Side-chain edits in a minibinder against an Acinetobacter membrane-binding protein

A helical phenylalanine, with a glutamate next to it, is the landmark of this site on a membrane-binding protein from Acinetobacter. The starting design, a 77-residue minibinder, meets it with aromatic side chains from its first and third helices.

Target sequence: MSQLKPFFSVSLVSIILIGCANSAHMAQQKPLEINTLKMEQPLEHKQKDQPIIAYFSPKAAEASDFENTTHLDTVGAGYSTTPVENGYYRKLLDRDQYGRYLVQDFFQNSHKKQTDPYWIKEVSALKSFDGISSDGLMVAYYENGNIHIKHHYKDFKKVGKNEYYYENGQLAFAEEIVSDELILQKIWYDNGKLAADLKINPADNNCIFDSKVWDEKGHLVTDSEKIDTILAKLNSYF

Starting binder sequence: SEDEAEAQRLLKAFFKLLKKRGYSVALSDEVMAAIDALPVSEVVKDILRQIFTKFFRWLWNGGGGFLKFFKFRRRKR

Computed backbone of the complex, before any changes:
Amino acid sequence: MSQLKPFFSVSLVSIILIGCANSAHMAQQKPLEINTLKMEQPLEHKQKDQPIIAYFSPKAAEASDFENTTHLDTVGAGYSTTPVENGYYRKLLDRDQYGRYLVQDFFQNSHKKQTDPYWIKEVSALKSFDGISSDGLMVAYYENGNIHIKHHYKDFKKVGKNEYYYENGQLAFAEEIVSDELILQKIWYDNGKLAADLKINPADNNCIFDSKVWDEKGHLVTDSEKIDTILAKLNSYF
Amino acid sequence: SEDEAEAQRLLKAFFKLLKKRGYSVALSDEVMAAIDALPVSEVVKDILRQIFTKFFRWLWNGGGGFLKFFKFRRRKR
């Protein structure tokens, strides 16, 4: 216990002092033009053997999963060697010349695709069920076949334009990752009305440093307590 | 093994401090530097590096939700 205090005592404080106030200047950077990012289209590969390589429980990863693990292959995932009711399974579709794995995930019960094919370039990630691709477009689906998420990745990190959808097919959330200090986000209610338009600094503890928030009737909300309530409610949907 | 047990104790200590600070991707470099400086074996350091690589990847990508770890510090300008 006492031997660990020097490890963190100085450096972590200085990061907080950079602060939300400085993030306003990052808005001068040109937004990434999402249309100029070359997105890899989802690939349908018809590899003859296409074996199942993993099963997963339906549990979403939590921060405590990382804290309580001693093994990388169980971090953030409900990995199983046998089918899991209401879970998922992963097929290996192909490998490329660089040793990357092309995989696709499916709903266990219905056998419908849960994702389009996507790339994984690390063996340890083959047993991870977190929706993170190594590179390129990753599309996931609800069991009814509607799109759930469309994310773009580079080296396991979201880049560019990323979208979430409600089960009814309506866009729920869209973000544009502009820089390490600026993310633009829009959130809609499930009735299709805009709920929030946010500027976020991920380098400053994901501080929301600019916000416009509307109620379900489309009226701009200016009371900070009502804004907090609306944003918390919207966050509960994802 | 002894290395796995030591890594687990250190992992819990790191997360205890991170919880106090609030989870942020901006802490990634500081955490990795702290791991590098530990007076422990490279096996222990490698375990910690791989876990925190996965943790900060997960956090960058929304941490299981796009607002789950956001602090609602609104600055209206």
């Amino acid at each position: 216990m006492s031997q660990l205090k020097p490890f963190f005592s100085v450096s972590l404080v200085s990061i907080i002092l950079i602060g939300c106030a400085n993030s306003a200047h990052m808005a001068q950077q040109k937004p990434l033009e999402i249309n100029t990012l070359k997105m890899e289209q989802p690939l349908e590969h018809k590899q003859k053997d296409q074996p199942i390589i993993a099963y997963f429980s339906p549990k979403a990863a939590e921060a405590s999963d990382f804290e309580n693990t001693t093994h990388l292959d169980t971090v953030g995932a409900g990995y199983s060697t046998t089918p899991v009711e209401n879970g998922y399974y992963r097929k290996l579709l192909d490998r490329d010349q660089y040793g990357r794995y092309l995989v696709q995930d499916f709903f266990q019960n219905s056998h419908k695709k849960q994702t389009d094919p996507y790339w994984i370039k690390e063996v340890s990630a083959l047993k991870s069920f977190d929706g993170i691709s190594s590179d390129g477009l990753m599309v996931a689906y609800y069991e009814n076949g509607n799109i759930h998420i469309k994310h773009h990745y580079k080296d396991f990190k979201k880049v560019g334009k990323n979208e979430y959808y409600y089960e009814n097919g309506q866009l729920a959330f869209a973000e544009e990752i502009v820089s390490d200090e600026l993310i633009l986000q829009k959130i809609w209610y499930d009735n299709g009305k805009l709920a929030a338009d946010l500027k976020i600094n991920p380098a400053d503890n994901n501080c929301i440093f600019d916000s416009k928030v509307w109620d379900e009737k489309g009226h701009l909300v200016t009371d900070s307590e009502k804004i907090d309530t609306i944003l918390a409610k919207l966050n509960s949907y994802f | 093994s002894e290395d796995e047990a030591e890594a687990q104790r250190l992992l819990k200590a790191f997360f205890k401090l991170l919880k106090k600070r609030g989870y942020s991707v901006a802490l990634s470099d500081e955490v990795m530097a702290a791991i590098d400086a530990l007076p422990v074996s490279e096996v222990v350091k490698d375990i910690l590096r791989q876990i925190f690589t996965k943790f900060f990847r997960w956090l960058w990508n929304g941490g299981g939700g796009f607002l789950k770890f956001f602090k609602f510090r609104r600055r209206k300008r």

All structures and effects on binding here come from computer modelling, and none is measured. Each design is made from the best one so far, called the parent, and compared with it.

1. What does F72L do in the binder's C-terminal loop? It is predicted to leave binding about the same. Binder Phe72 rests against target Ile208 and Leu231, whereas the smaller leucine finds no lasting partner and the binder shifts. The contacts do not explain why this loss is tolerated. Phe72 stays.

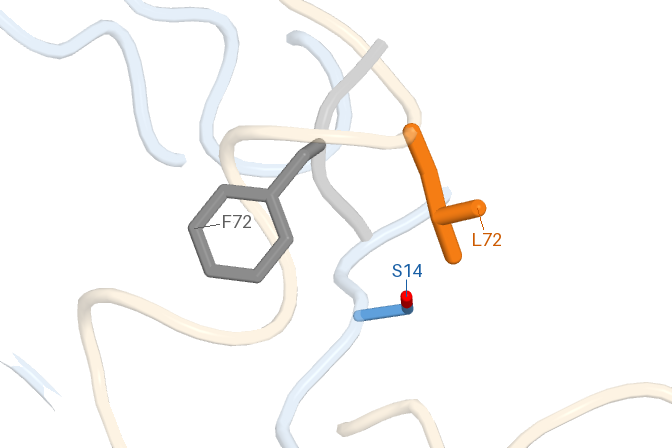
F72L near target Ser14, with the old binder laid onto the new pose; the old side chain is gray, the new one orange and target residues blue. In every panel, a dashed line is a polar contact in that particular model; a bond that most other predictions lack is treated as absent in the text.

2. How does F14I, in the first helix, fare? Affinity is expected to be essentially unchanged. Neither the ring nor the branched side chain holds a steady contact with the target, so there may be little to lose here. The binder moves and its Gln50 leaves target Leu72. The parent is kept.

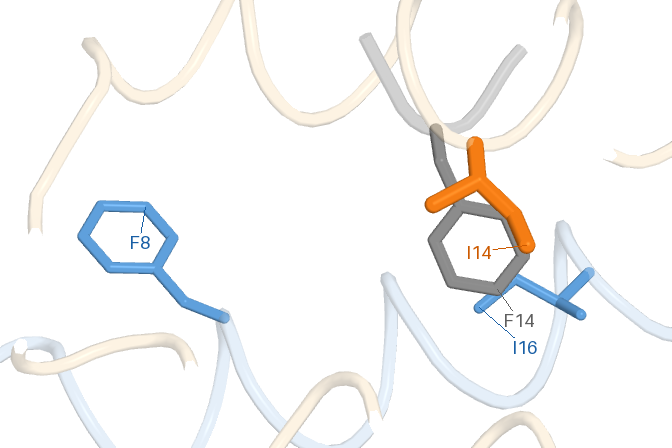
F14I with target Phe8 and Ile16.

3. What follows from R75I, near the end of the chain? This design is expected to be a much weaker binder. Binder Arg75 only grazes target Ile208 and Phe209, yet with isoleucine the binder cannot be placed reliably on the target. Such light contacts do not account for so large an effect, and the edit is dropped.

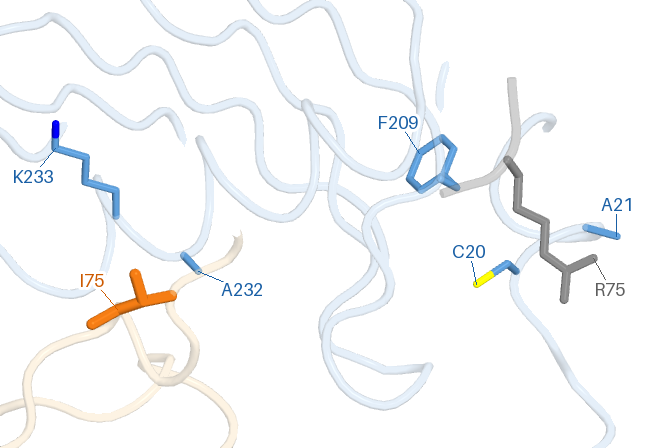
R75I laid onto the parent's pose, with target Cys20, Ala21, Phe209, Ala232 and Lys233.

4. What is the effect of F15M in the first helix? It is predicted to impair binding severely. Binder Phe15 lies against target Phe66 and Glu67, the landmark pair, while methionine keeps only Glu67. As the binder shifts, its Lys12 loses a hydrogen bond to target Asn68, its Lys19 a salt bridge to Glu67, and its Arg73 a hydrogen bond to the Asp204 backbone. A flexible chain probably cannot replace the packing of one ring against another. Phe15 remains.

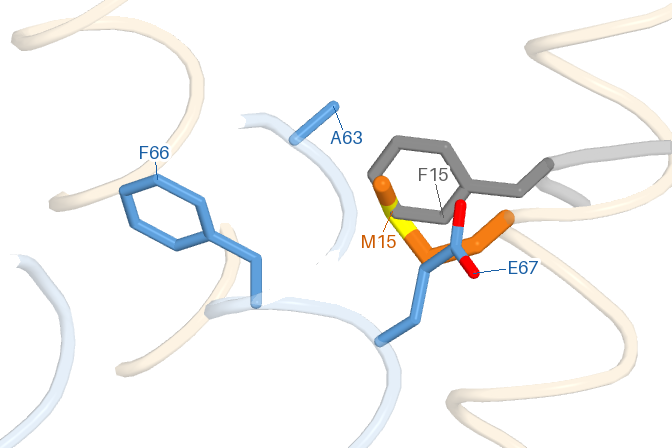
F15M with target Ala63, Phe66 and Glu67.

5. What happens with F69P in the C-terminal loop? The edit is expected to enhance affinity. Binder Phe69 has no stable partner, but proline nestles against target Tyr164, Phe173 and Phe238. In the new pose, binder Lys68 hydrogen-bonds to the target's Phe238 backbone and binder Ile51 and Lys54 reach target Phe66, although binder Arg73 releases target Asp204. Proline restricts the backbone and sits well on aromatic faces, and either property may help. This design becomes the parent.

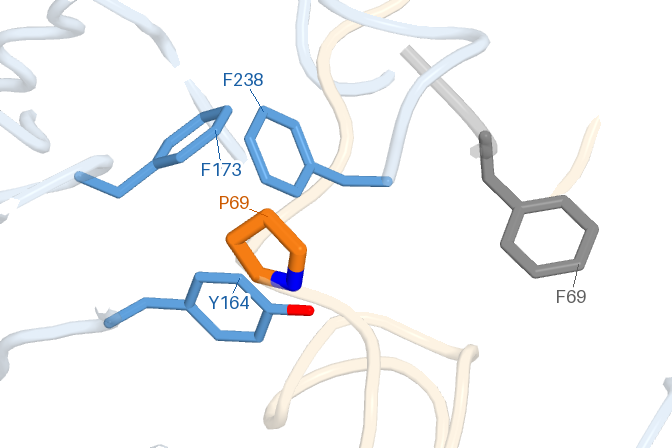
F69P with target Tyr164, Phe173 and Phe238, the old binder laid onto the new pose.

6. How does L18E, in the first helix, compare? It is expected to reduce affinity sharply. Binder Leu18 contacts target Ile16, and glutamate makes no steady contact in its place. The pose changes, breaking the salt bridges from binder Lys19 to target Glu67 and from binder Arg77 to target Asp228. A carboxylate is costly to strip of water and probably suits this nonpolar surface poorly. Leu18 is retained.

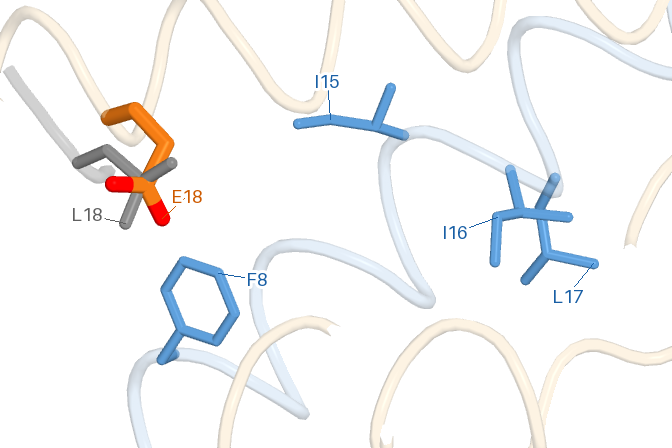
L18E with target Phe8, Ile15, Ile16 and Leu17.

7. What do L27Q in the second helix and P69F in the loop do together? The pair is predicted to impair binding. Binder Leu27 brushes target Ile16 and Ile18, while glutamine holds neither. The restored Phe69 meets target Asn235 instead of the aromatic cluster, and the shifted loop loses hydrogen bonds to target Phe238 and Gln185. Design 5 makes the loss of proline a likely cause, though L27Q may contribute. Neither edit is kept.

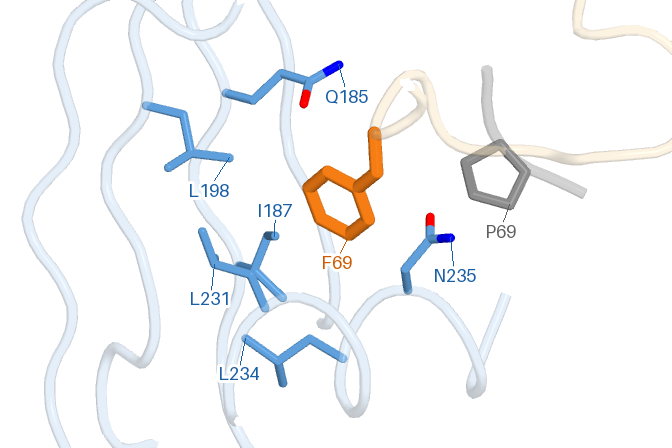
P69F with target Gln185, Ile187, Leu198, Leu231, Leu234 and Asn235, the old binder laid onto the new pose.

8. What about S28L in the second helix with R74M in the loop? Predicted binding hardly changes. Binder position 28 has no steady target contact either way. Binder Arg74 shares a backbone hydrogen bond with target Ile208, whereas methionine leans on target Asp228, Leu231 and Ala232. The binder shifts, bringing its Leu67 to target Ala140 but parting its Lys54 from Phe66 and its Arg77 from Asp228. Gains and losses may cancel, and the parent stands.

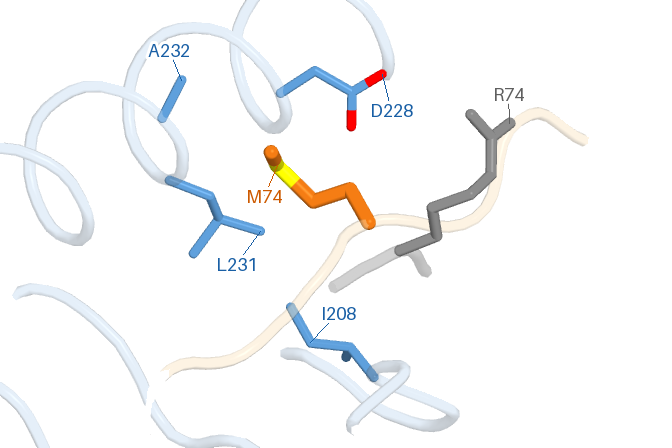
R74M with target Ile208, Asp228, Leu231 and Ala232.

9. What comes of pairing K12I in the first helix with Y23K in the loop after it? The result is expected to be a far weaker binder. Isoleucine cannot make the hydrogen bond from binder Lys12 to target Asn68 and only skims Glu67. Binder Tyr23 sits against target Ala63, which lysine scarcely reaches. The pose shifts, and binder Ile51 and Lys54 leave target Phe66. Either edit could be responsible, and both are discarded.

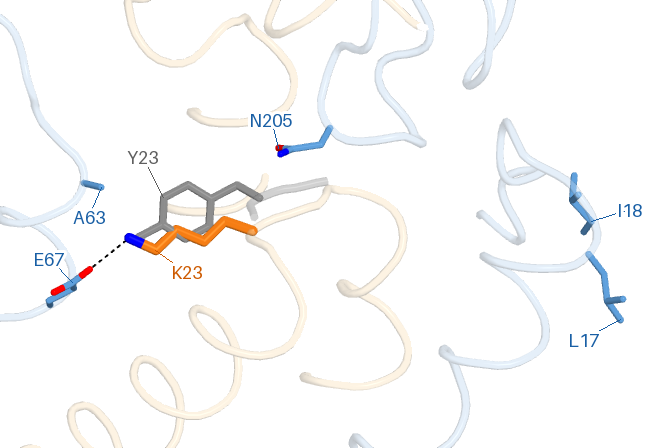
Y23K with target Leu17, Ile18, Ala63, Glu67 and Asn205.

10. How does the C-terminal loop respond to F70R? The edit is predicted to improve binding. Like binder Phe70, arginine lies along target Ile183 and Asn206, but it adds a salt bridge to Glu175 and a hydrogen bond to Asn206. Its long stem and charged tip seem to suit this partly nonpolar, partly acidic patch. As the pose adjusts, binder Leu18 and Val31 meet target Phe8 and the binder's Leu67 backbone bonds to target His148. Hydrogen bonds to target Gln185 and Phe238 drop away, as does some packing on target Phe66. This design is the new parent.

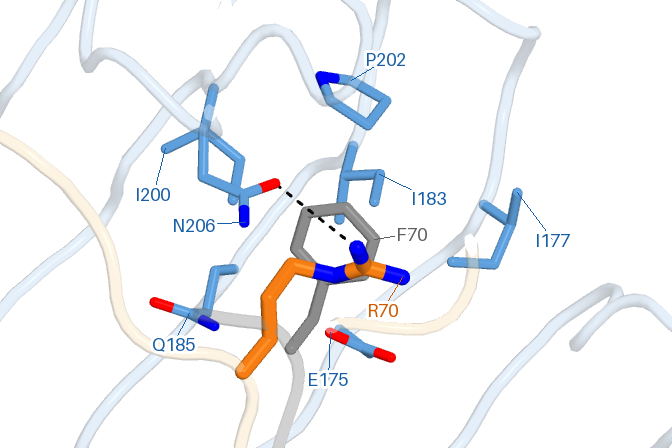
F70R with target Glu175, Ile183, Gln185, Asn206 and nearby residues.

11. What do L11N in the first helix and F66I in the loop bring? Together they are expected to make a stronger binder. Binder Leu11 rests on target Glu67, whereas the asparagine amide hydrogen-bonds to the backbone of target Phe66 and Glu67. At the binder's own position 66, isoleucine keeps target Phe129 and Met138, trades Ile149 for Ile132, and replaces packing on Asp130 with a backbone hydrogen bond. The new polar contacts may explain the gain, but neither edit can be credited alone. Both are carried forward.

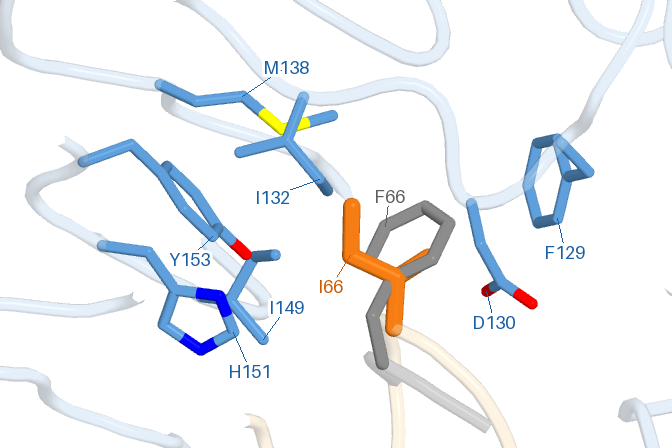
F66I with target Phe129, Asp130, Ile132, Met138, Ile149 and nearby residues.

12. How does F15I play out in the first helix? A large reduction in affinity is expected. Isoleucine holds target Glu67 but loses target Phe66, and binder Lys12 and Lys19 lose their links to target Asn68 and Glu67, just as with methionine. Fresh contacts with target Phe7 and Phe8 do not compensate. Both replacements are hydrophobic, which suggests that the size and shape of the ring matter. The parent keeps Phe15.

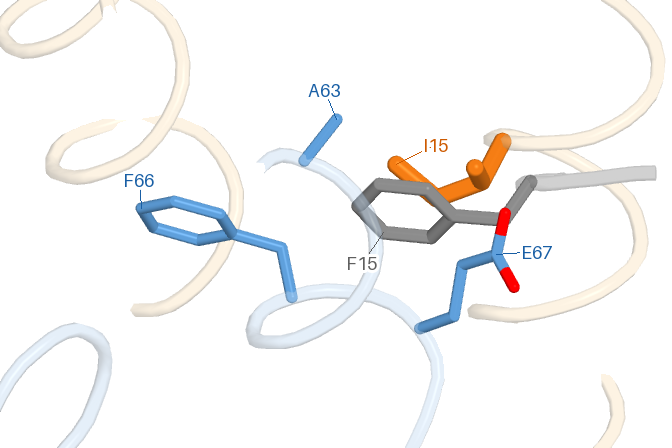
F15I with target Ala63, Phe66 and Glu67.

13. What does K54M do in the third helix? It is predicted to impair binding greatly. Binder Lys54 lies against target Val75 and hydrogen-bonds to the Leu72 backbone and to both the backbone and side chain of Ser124. Methionine has no amine to donate those bonds and settles on target Phe66 and Thr74. The binder moves, pulling its Ile47 and Gln50 off target Leu72 and its Tyr23 off Ala63. The lysine's tip probably helps position the helix, and it stays.

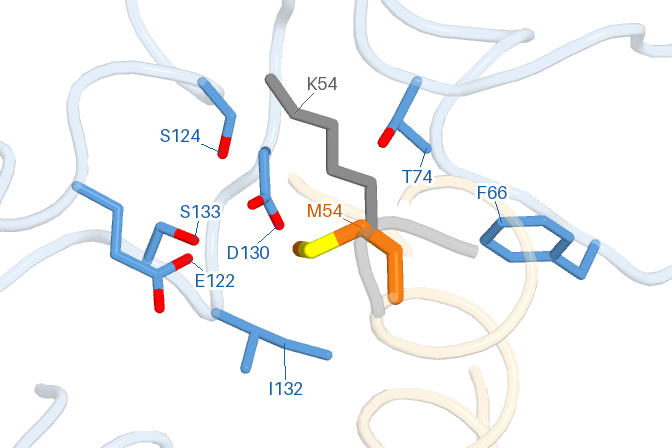
K54M with target Phe66, Thr74, Glu122, Ser124 and nearby residues.

14. Where does I66N, in the loop, leave the design? Expected affinity is about level with the parent's. Binder Ile66 fits against target Phe129, Ile132 and Met138, with a backbone hydrogen bond to Asp130, while asparagine makes only glancing contacts there. Binder Lys68 gains packing on target Phe238. That may compensate, or close packing at position 66 may simply add little. The edit is not adopted.

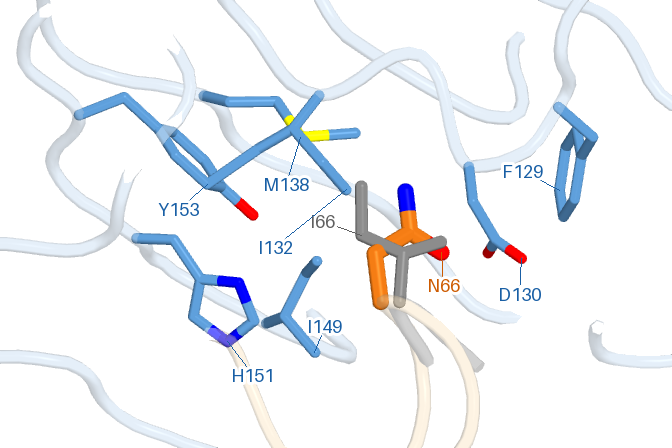
I66N with target Phe129, Asp130, Ile132, Met138 and nearby residues.

15. What is the result of R75V, near the C-terminus? Binding is predicted to stay much the same. Binder Arg75 rests on target Cys207, which valine touches only lightly, while binder Ile66 and Phe72 gain packing on target Asp130 and Ile200, respectively. Arginine thus appears dispensable in this parent. The contacts do not show why the similar R75I fares so differently in the starting design. The parent is unchanged.

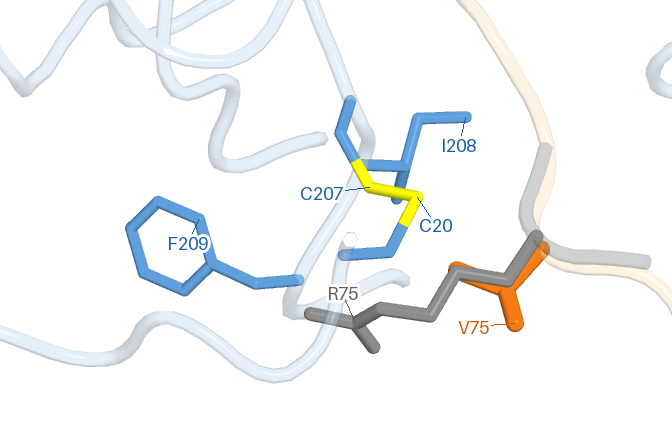
R75V with target Cys20, Cys207, Ile208 and Phe209.

The best of the series is design 11, which carries L11N, F66I, F69P and F70R. It is expected to be a much stronger binder than the start, and its interface is modelled with confidence.

Final binder sequence: SEDEAEAQRLNKAFFKLLKKRGYSVALSDEVMAAIDALPVSEVVKDILRQIFTKFFRWLWNGGGGILKPRKFRRRKR

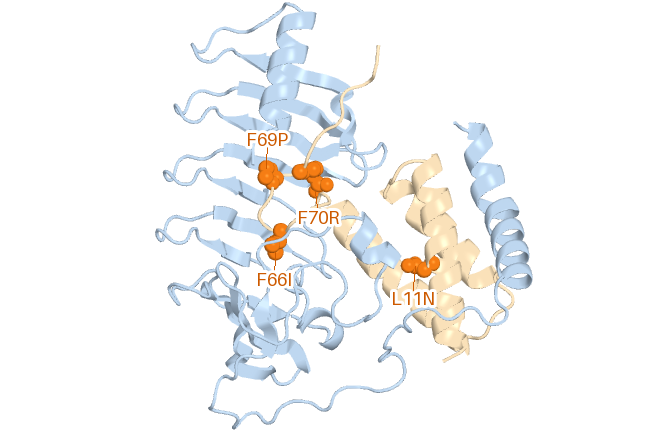
The final complex, with the target pale blue, the binder pale orange and side chains that differ from the start as orange spheres.

Against this target, the predictions favor helices that supply an aromatic ring at binder position 15 for target Phe66, a nonpolar side chain at 18 near target Phe8 and Ile16, and a lysine at 54 to hydrogen-bond with target Leu72 and Ser124. Binder Lys12 and Tyr23, tested only together, also look worth keeping. Binder Phe55 and Trp58 add aromatic packing around target Phe66, though no edit probes them.

In the binder's loop, the predictions favor proline at 69 against target Tyr164, Phe173 and Phe238, and arginine at 70 beside target Glu175. Binder Asn11 and Ile66 are favored as a pair, although 66 also accepts asparagine. Positions 14, 28, 72 and 74 tolerate the edits tried, while 75 gives mixed results. The edits to avoid, by these predictions, are those that replace the ring at 15 with a nonaromatic chain, put an acid at 18, remove the amine at 54, or give up Lys12 and Tyr23 together.